The nanobody covers a patch on a DUF4240 domain-containing protein from Streptomyces, where a helix lies beside a strand and its adjoining loops. The surface mixes acidic side chains, hydrophobic ones and backbone groups available for hydrogen bonding.

Target sequence: MIDTFWKMVDAQLNELKKAKTADDVIKILGETREGEAFFAGGSGDDVMGALFGAGWSLEWAEADYYWLMKAPDGSQITYIEGDVYRGDKR

Starting nanobody: QVQLVESGGGPVEAGGSLRLSCAASGRTDDIHLMAWFRQAPGKEREFLSVLLLSNGAASIADSVKGRFTMSRDPAKITVYLQMNGLKPEDTAVYYCAAARRGRRGLVGDEDFYDDWGQGTQVTVSS

Computed backbone of the complex, before any changes:
Amino acid sequence: MIDTFWKMVDAQLNELKKAKTADDVIKILGETREGEAFFAGGSGDDVMGALFGAGWSLEWAEADYYWLMKAPDGSQITYIEGDVYRGDKR
Amino acid sequence: QVQLVESGGGPVEAGGSLRLSCAASGRTDDIHLMAWFRQAPGKEREFLSVLLLSNGAASIADSVKGRFTMSRDPAKITVYLQMNGLKPEDTAVYYCAAARRGRRGLVGDEDFYDDWGQGTQVTVSS
Repeated sequence: MIDTFWKMVDAQLNELKKAKTADDVIKILGETREGEAFFAGGSGDDVMGALFGAGWSLEWAEADYYWLMKAPDGSQITYIEGDVYRGDKR
Repeated sequence: QVQLVESGGGPVEAGGSLRLSCAASGRTDDIHLMAWFRQAPGKEREFLSVLLLSNGAASIADSVKGRFTMSRDPAKITVYLQMNGLKPEDTAVYYCAAARRGRRGLVGDEDFYDDWGQGTQVTVSS
């Protein structure tokens, strides 16, 4: 059970390194509501690092748990304590 | 409280390469992001890149993407800027900067960063 959970988290992070748009991110993490998902791995830095690897830029930050990134296509993701939103939701 | 020291600048011919280093010392455990900026004569400082210190992932500004890369040495708090295909327009003083956890704001802005190095001169001749 716990081993399966962390394998899922690692698989998501690997897929995020290929994400080209905000919609890709929402799909990879699993859309819970329109334009919303949740990263359960507990580390905003892990998500940020994966998206840096996919060519995203960090636009605004307060900490590892609260930030805004822009995809290569110009779409954006807001990260708040594990919650992930399409667009600028600061 | 954090000291940043850049090195590796100097004269270089157009088309050449340089690798800049920035060594951090002091209270480095609170550093979240490290960045490179440059300032050409008569111009404002220009954001070039930012690196997430926890895992070494980095983003490069569009203006230098494909020519510059940012990286770190995980064994010590040192970041690098690898500059290839240098042009006379790249002539500038290059600055290293660090932002502590809890900083709030636009990552491309100078005032987001808490600590700055003294800069290292890069001069690209034709």

Numbering runs sequentially along each chain and follows no antibody scheme. The target's helix presents D45, M48, G49 and F52 to the nanobody's CDR2. The target's stretch from L58 to D64 mainly meets CDR3, while CDR1 reaches both D45 and D64.

Every structure and outcome here is a computed prediction, and no binding has been measured. Each step makes one or more replacements in the nanobody and compares the result with the working design, the best one so far.

## Step 1: positions 54, 101 and 104

One would expect the S54T+R101Y+R104Y variant to bind far more weakly than the starting nanobody, which remains the working design. In CDR2, T54 keeps the hydrogen bond to the target's D45. In CDR3, Y101 gives up a salt bridge with D45 and rests against D64, while Y104 retains the target's E62 but loses W60. Removing two positive charges beside an acidic surface may be costly, though the replacements are not tested separately.

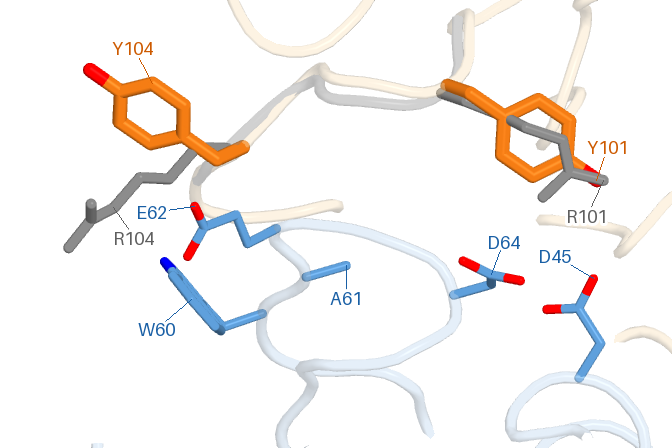
R104Y and R101Y near the target's D45, W60, E62 and D64, with old side chains gray, new ones orange and target residues blue. These views use one predicted model apiece and draw its polar contacts as dashes; some don't hold up in repeat predictions, and the text doesn't count them.

## Step 2: position 53

The predicted affinity conferred by L53V exceeds that of the working design, so V53 is carried forward. Neither leucine nor valine at this CDR2 position touches the target consistently, and the contacts do not explain the gain.

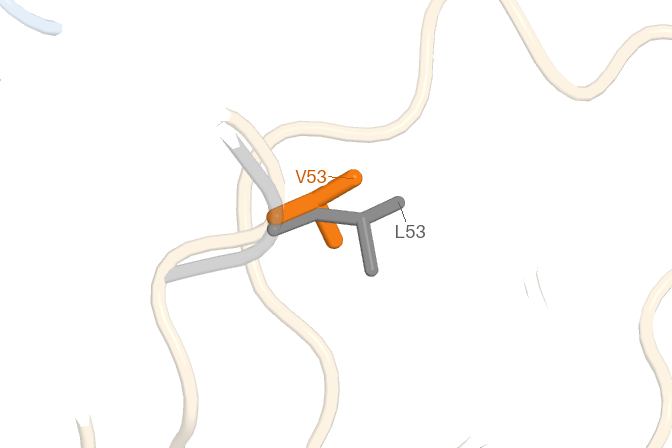
L53V, with no target residue close enough to be drawn.

## Step 3: positions 54, 55 and 57

Carrying S54L+N55V+A57P, the modelled complex appears less stable than the working design, and the set is dropped. In CDR2, S54 hydrogen-bonds to the target's D45 and N55 to its backbone. Leucine and valine side chains can do neither, which probably explains the decline. P57 keeps alanine's contacts with the target's G49 and F52, and a new salt bridge from the nanobody's R104 to E62 does not rescue the variant.

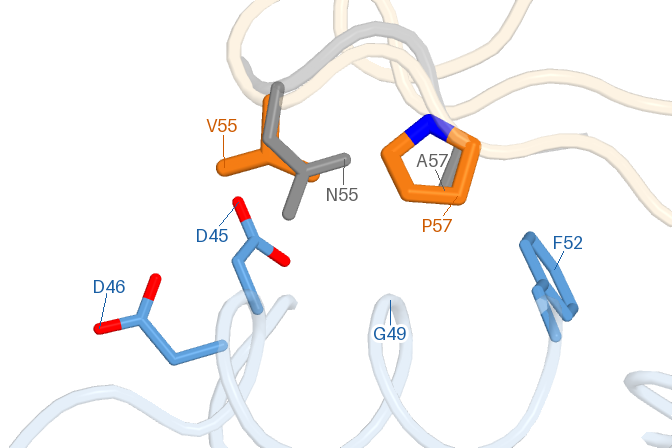
A57P and N55V beside the target's D45, D46, G49 and F52.

## Step 4: positions 32, 52 and 106

One would expect H32W+L52I+L106P to tighten binding, and this variant becomes the working design. In CDR1, W32 preserves histidine's hydrogen bond to the target's D45, and its larger ring adds A61 and E62 to the contacts with A63 and D64. In CDR2, I52 meets the target's D45, M48 and F52 as leucine did. In CDR3, P106 only grazes W60, against which leucine rested.

Elsewhere, the nanobody's V50 reaches the target's F52, R101 adds a salt bridge with D64, and L33 loses L58. The broader reach of W32 is a plausible source of the gain, but it is not isolated.

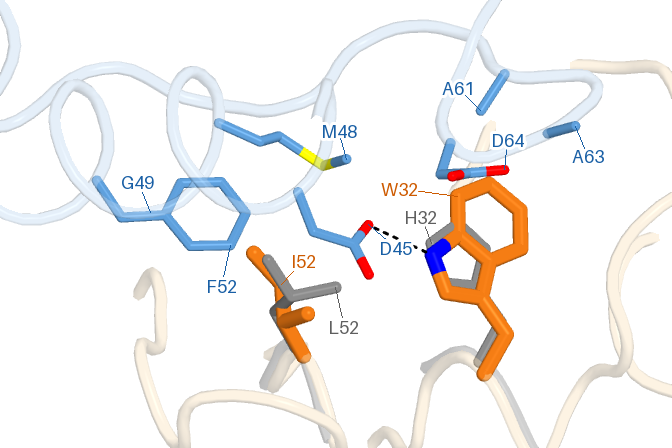
H32W and L52I among the target's D45, M48, F52, A61, A63 and D64.

## Step 5: positions 32, 106 and 113

The computed affinity conferred by W32Y+P106K+Y113W falls far below that of the working design, which is kept. Y32 hydrogen-bonds to the backbone of the target's A63 and D64 but lets go of D45, A61 and E62. The nanobody's R101 also loses its salt bridge with D45, and R103 its backbone bond with E62. In CDR3, K106 remains marginal and W113 makes no lasting contact, so suspicion falls mainly on position 32.

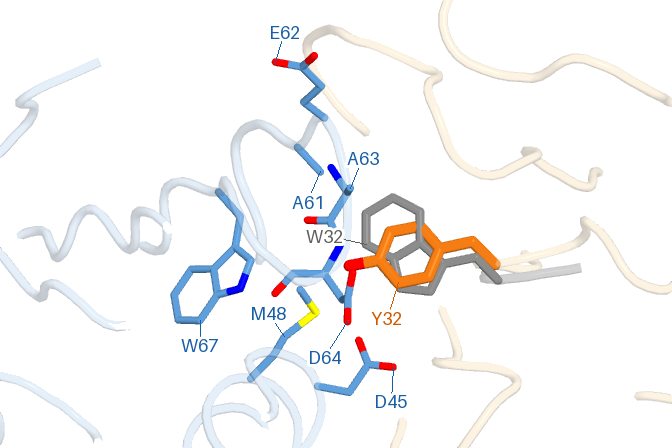
W32Y with the target's D45, M48 and A61 through D64.

## Step 6: position 101

With R101T, the predicted complex appears about as stable as the working design, so arginine stays. Threonine gives up the salt bridges with the target's D45 and D64 and sits against A63 instead. Exposed salt bridges often contribute little, because water competes for both charges. This suggests that losing the charge at 101 is not enough to explain step 1.

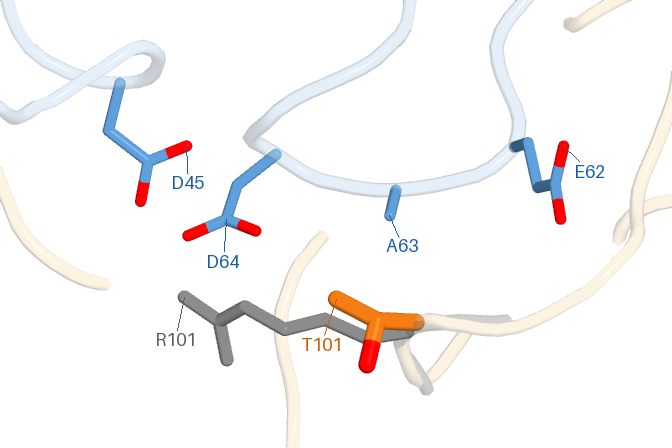
R101T near the target's D45, E62, A63 and D64.

## Step 7: positions 50, 55 and 105

One would expect the V50L+N55A+G105V variant to bind much more weakly than the working design, and it is discarded. In CDR2, L50 shifts from the target's F52 to L58, and A55 loses the hydrogen bond to the D45 backbone. In CDR3, V105 loses glycine's backbone bond with the target's A61, which R103 takes up. The nanobody's W32 also loses E62, and R101 its salt bridge with D45. The disturbance is too widespread to assign to one replacement.

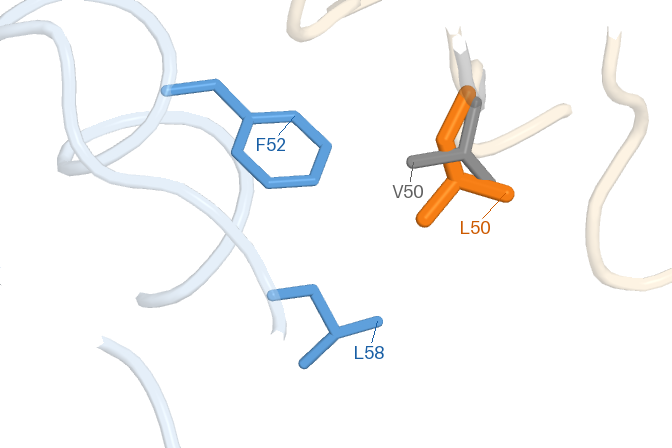
V50L beside the target's F52 and L58.

## Step 8: positions 32, 105 and 112

The predicted affinity conferred by W32L+G105K+F112V trails that of the working design by a wide margin, and none is kept. The variant cannot be placed reliably on the target, so its contacts are unknown. All three original residues meet the target's A61, and removing two aromatic rings and a flexible glycine may undermine that region.

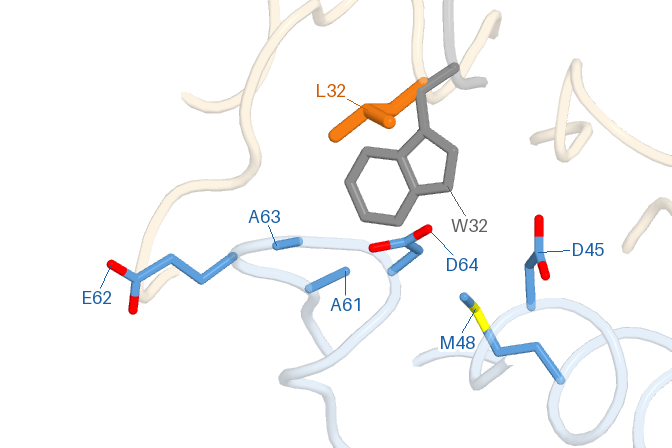
W32L with the target's D45, M48 and A61 through D64.

## Step 9: positions 59, 102 and 112

Carrying S59Y+G102R+F112W, the modelled complex appears far less stable, and the working design stands. Again the binding arrangement is uncertain. Beforehand, S59 in CDR2 touches the target's F52 and hydrogen-bonds to the W56 backbone, while in CDR3, G102 bonds to the E62 backbone and F112 lies against A61. Every replacement adds bulk, so crowding is a possible cause.

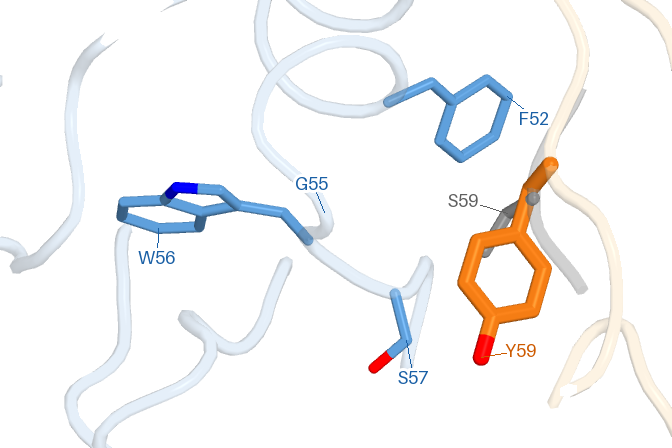
S59Y near the target's F52, G55, W56 and S57.

## Step 10: position 102

One would expect G102L alone to weaken binding, so glycine is retained. The backbone hydrogen bond with the target's E62 survives, but the nanobody's W32 loses contact with that residue. Glycine permits backbone angles that other residues disfavor, and a side chain here may strain the loop.

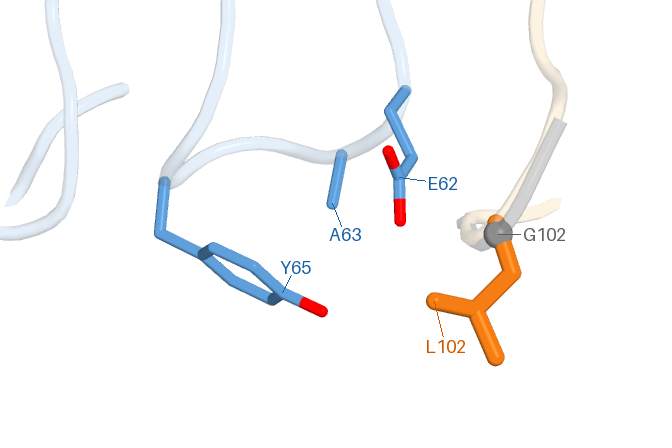
G102L beside the target's E62, A63 and Y65.

## Step 11: position 105

The computed affinity conferred by G105Q is below that of the working design, which is unchanged. Q105 keeps the backbone bond with the target's A61, yet the nanobody's V107 no longer rests against E59. The added side chain may nudge CDR3 out of its close fit along the strand.

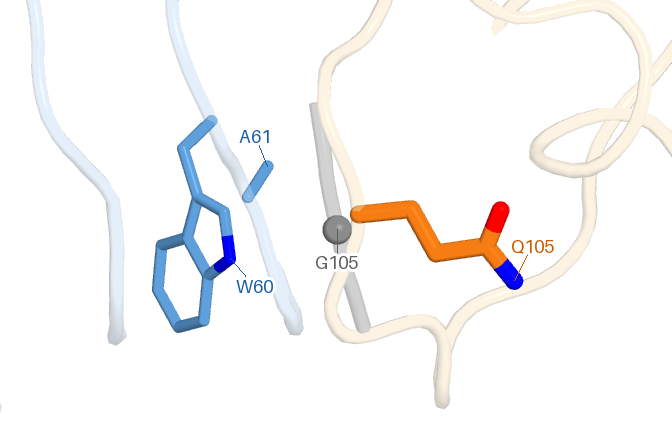
G105Q next to the target's W60 and A61.

## Step 12: positions 101, 110 and 112

With R101P+E110P+F112Y, the predicted complex appears more stable, and this becomes the working design. All three lie in CDR3. P101 trades the salt bridges for contact with the target's A63, much as threonine did. Y112 keeps its ring against A61 and adds a hydrogen bond to that residue's backbone. Position 110 has no persistent contact before or after.

The nanobody's W32 gains the target's M48, while R103 loses its backbone bond with E62. The new hydrogen bond, stiffening by proline and removal of a negative charge could each help.

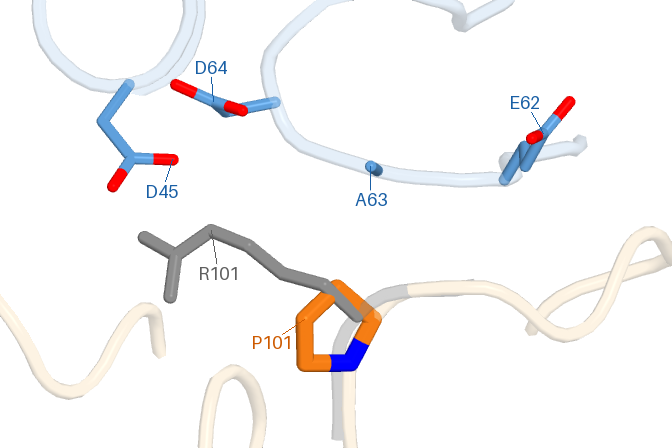
R101P near the target's D45, E62, A63 and D64.

## Step 13: position 105

One would expect the G105K variant to bind more weakly than the working design, so it is set aside. Lysine loses the backbone bond with the target's A61 and only brushes W60 and A61, while the nanobody's V50 loses F52. As with glutamine, the loop seems to accommodate a side chain poorly, even one whose charge complements the target.

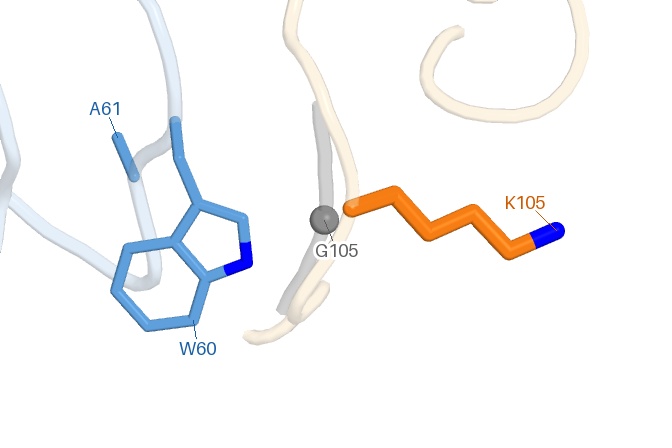
G105K next to the target's W60 and A61.

## Step 14: positions 102, 103 and 106

The predicted affinity conferred by G102N+R103L+P106M trails that of the working design, and the set is dropped. N102 keeps the backbone bond with the target's E62, and L103 is as peripheral as arginine was. M106 settles against the target's W60, but the nanobody's P101 loses A63. The result fits the preference for glycine in step 10, although losing the charge at 103 could also matter.

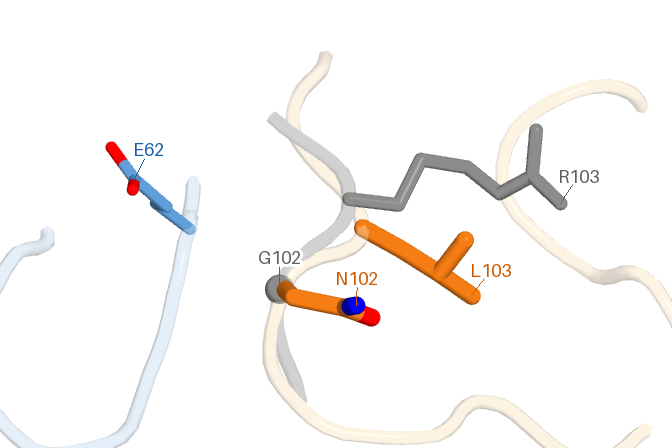
G102N and R103L beside the target's E62.

## Step 15: position 57

Carrying A57W, the modelled complex appears roughly as stable as the working design, so alanine stays. Tryptophan keeps the contacts with the target's G49 and F52 and extends to K17 and G53. There is apparently room here, but covering more surface brings no clear predicted benefit.

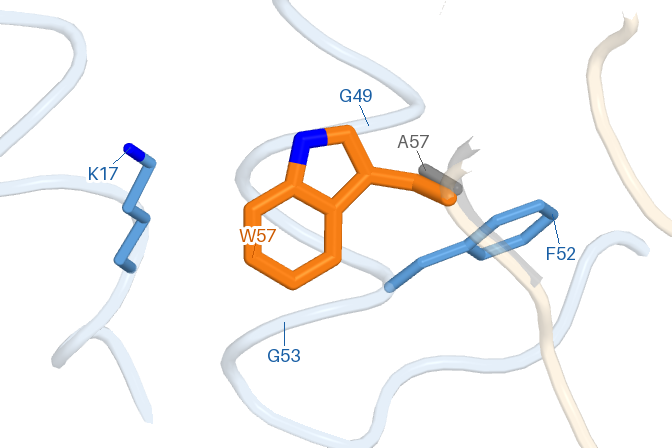
A57W with the target's K17, G49, F52 and G53.

## Step 16: positions 32, 101 and 112

One would expect W32H+P101K+Y112F to loosen binding, and the working design is retained. H32 still hydrogen-bonds to the target's D45 but no longer reaches M48, A61 or E62. K101 leaves A63 without forming a salt bridge, and F112 lacks the hydroxyl that bonds to the A61 backbone. These losses seem to outweigh closer contact between the nanobody's P106 and the target's W60.

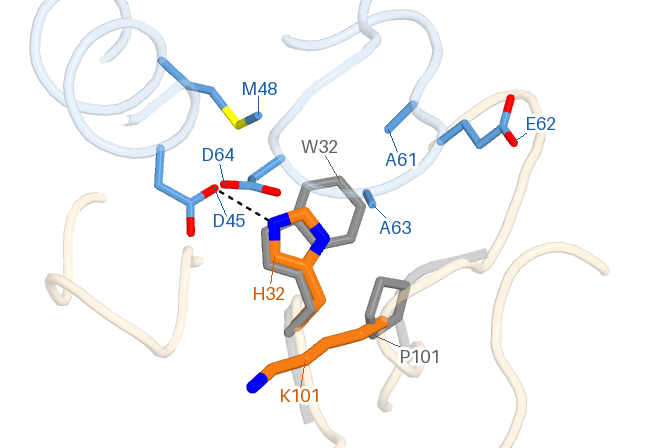
W32H and P101K among the target's D45, M48 and A61 through D64.

## Step 17: position 104

The computed affinity conferred by R104H is lower than that of the working design, so arginine is kept. Histidine still lies against the target's W60 and E62, but it is shorter and mostly uncharged, and the salt bridge with E62 disappears. That charge pair probably matters, which may also bear on R104Y in step 1.

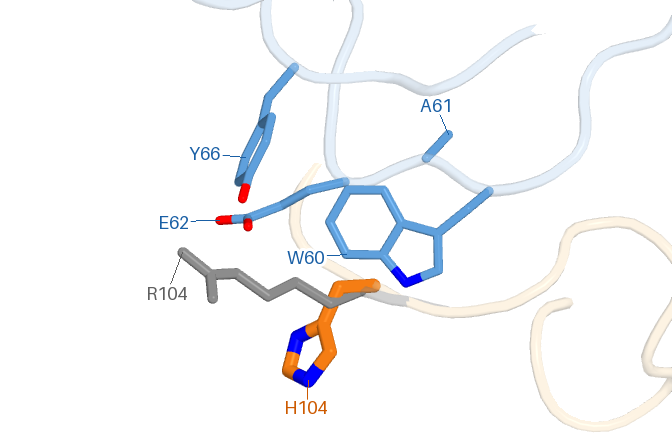
R104H near the target's W60, A61, E62 and Y66.

## The final design

The best design comes from step 12 and carries H32W+L52I+L53V+R101P+L106P+E110P+F112Y. It is predicted to bind far better than the starting nanobody, and its interface is modelled with confidence.

Final nanobody: QVQLVESGGGPVEAGGSLRLSCAASGRTDDIWLMAWFRQAPGKEREFLSVLIVSNGAASIADSVKGRFTMSRDPAKITVYLQMNGLKPEDTAVYYCAAARPGRRGPVGDPDYYDDWGQGTQVTVSS

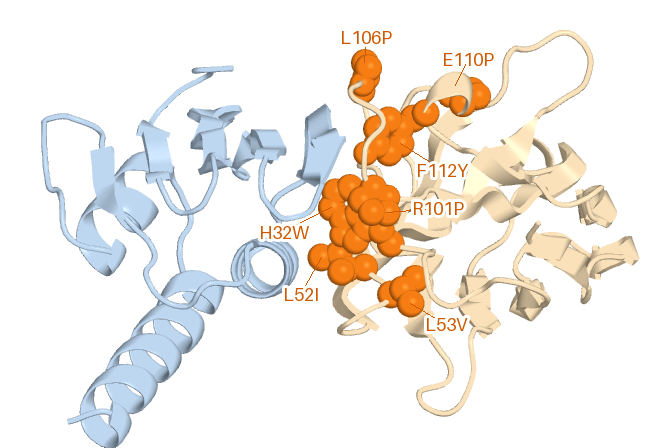
The whole final complex, with the target pale blue, the nanobody pale orange and side chains that differ from the start shown as orange spheres.

## What this target wants

At the target's helix, the predictions favor hydrogen-bonding side chains around D45, supplied by the nanobody's W32, S54 and N55. W32 also spans M48 and A61 through D64, and every variant replacing it fares worse, though always alongside other changes. The target's F52 is covered by the nanobody's compact V50, I52, A57 and S59, the last also bonding to the W56 backbone. Valine is favored over leucine at 53 for reasons the contacts do not reveal.

Along the target's strand, the predictions favor backbone pairing from the nanobody's G102, G105 and V107 to E62, A61 and E59, respectively. They also favor arginine at 104 against W60 and E62 and, less certainly, tyrosine at 112 against A61. Position 101 needs no charge and accepts threonine or proline beside A63.

The changes to avoid, according to these predictions, are adding side chains at 102 or 105, removing R104, and stripping away the hydrogen bonds around the target's D45. Extra bulk at 57 is tolerated but offers no clear gain.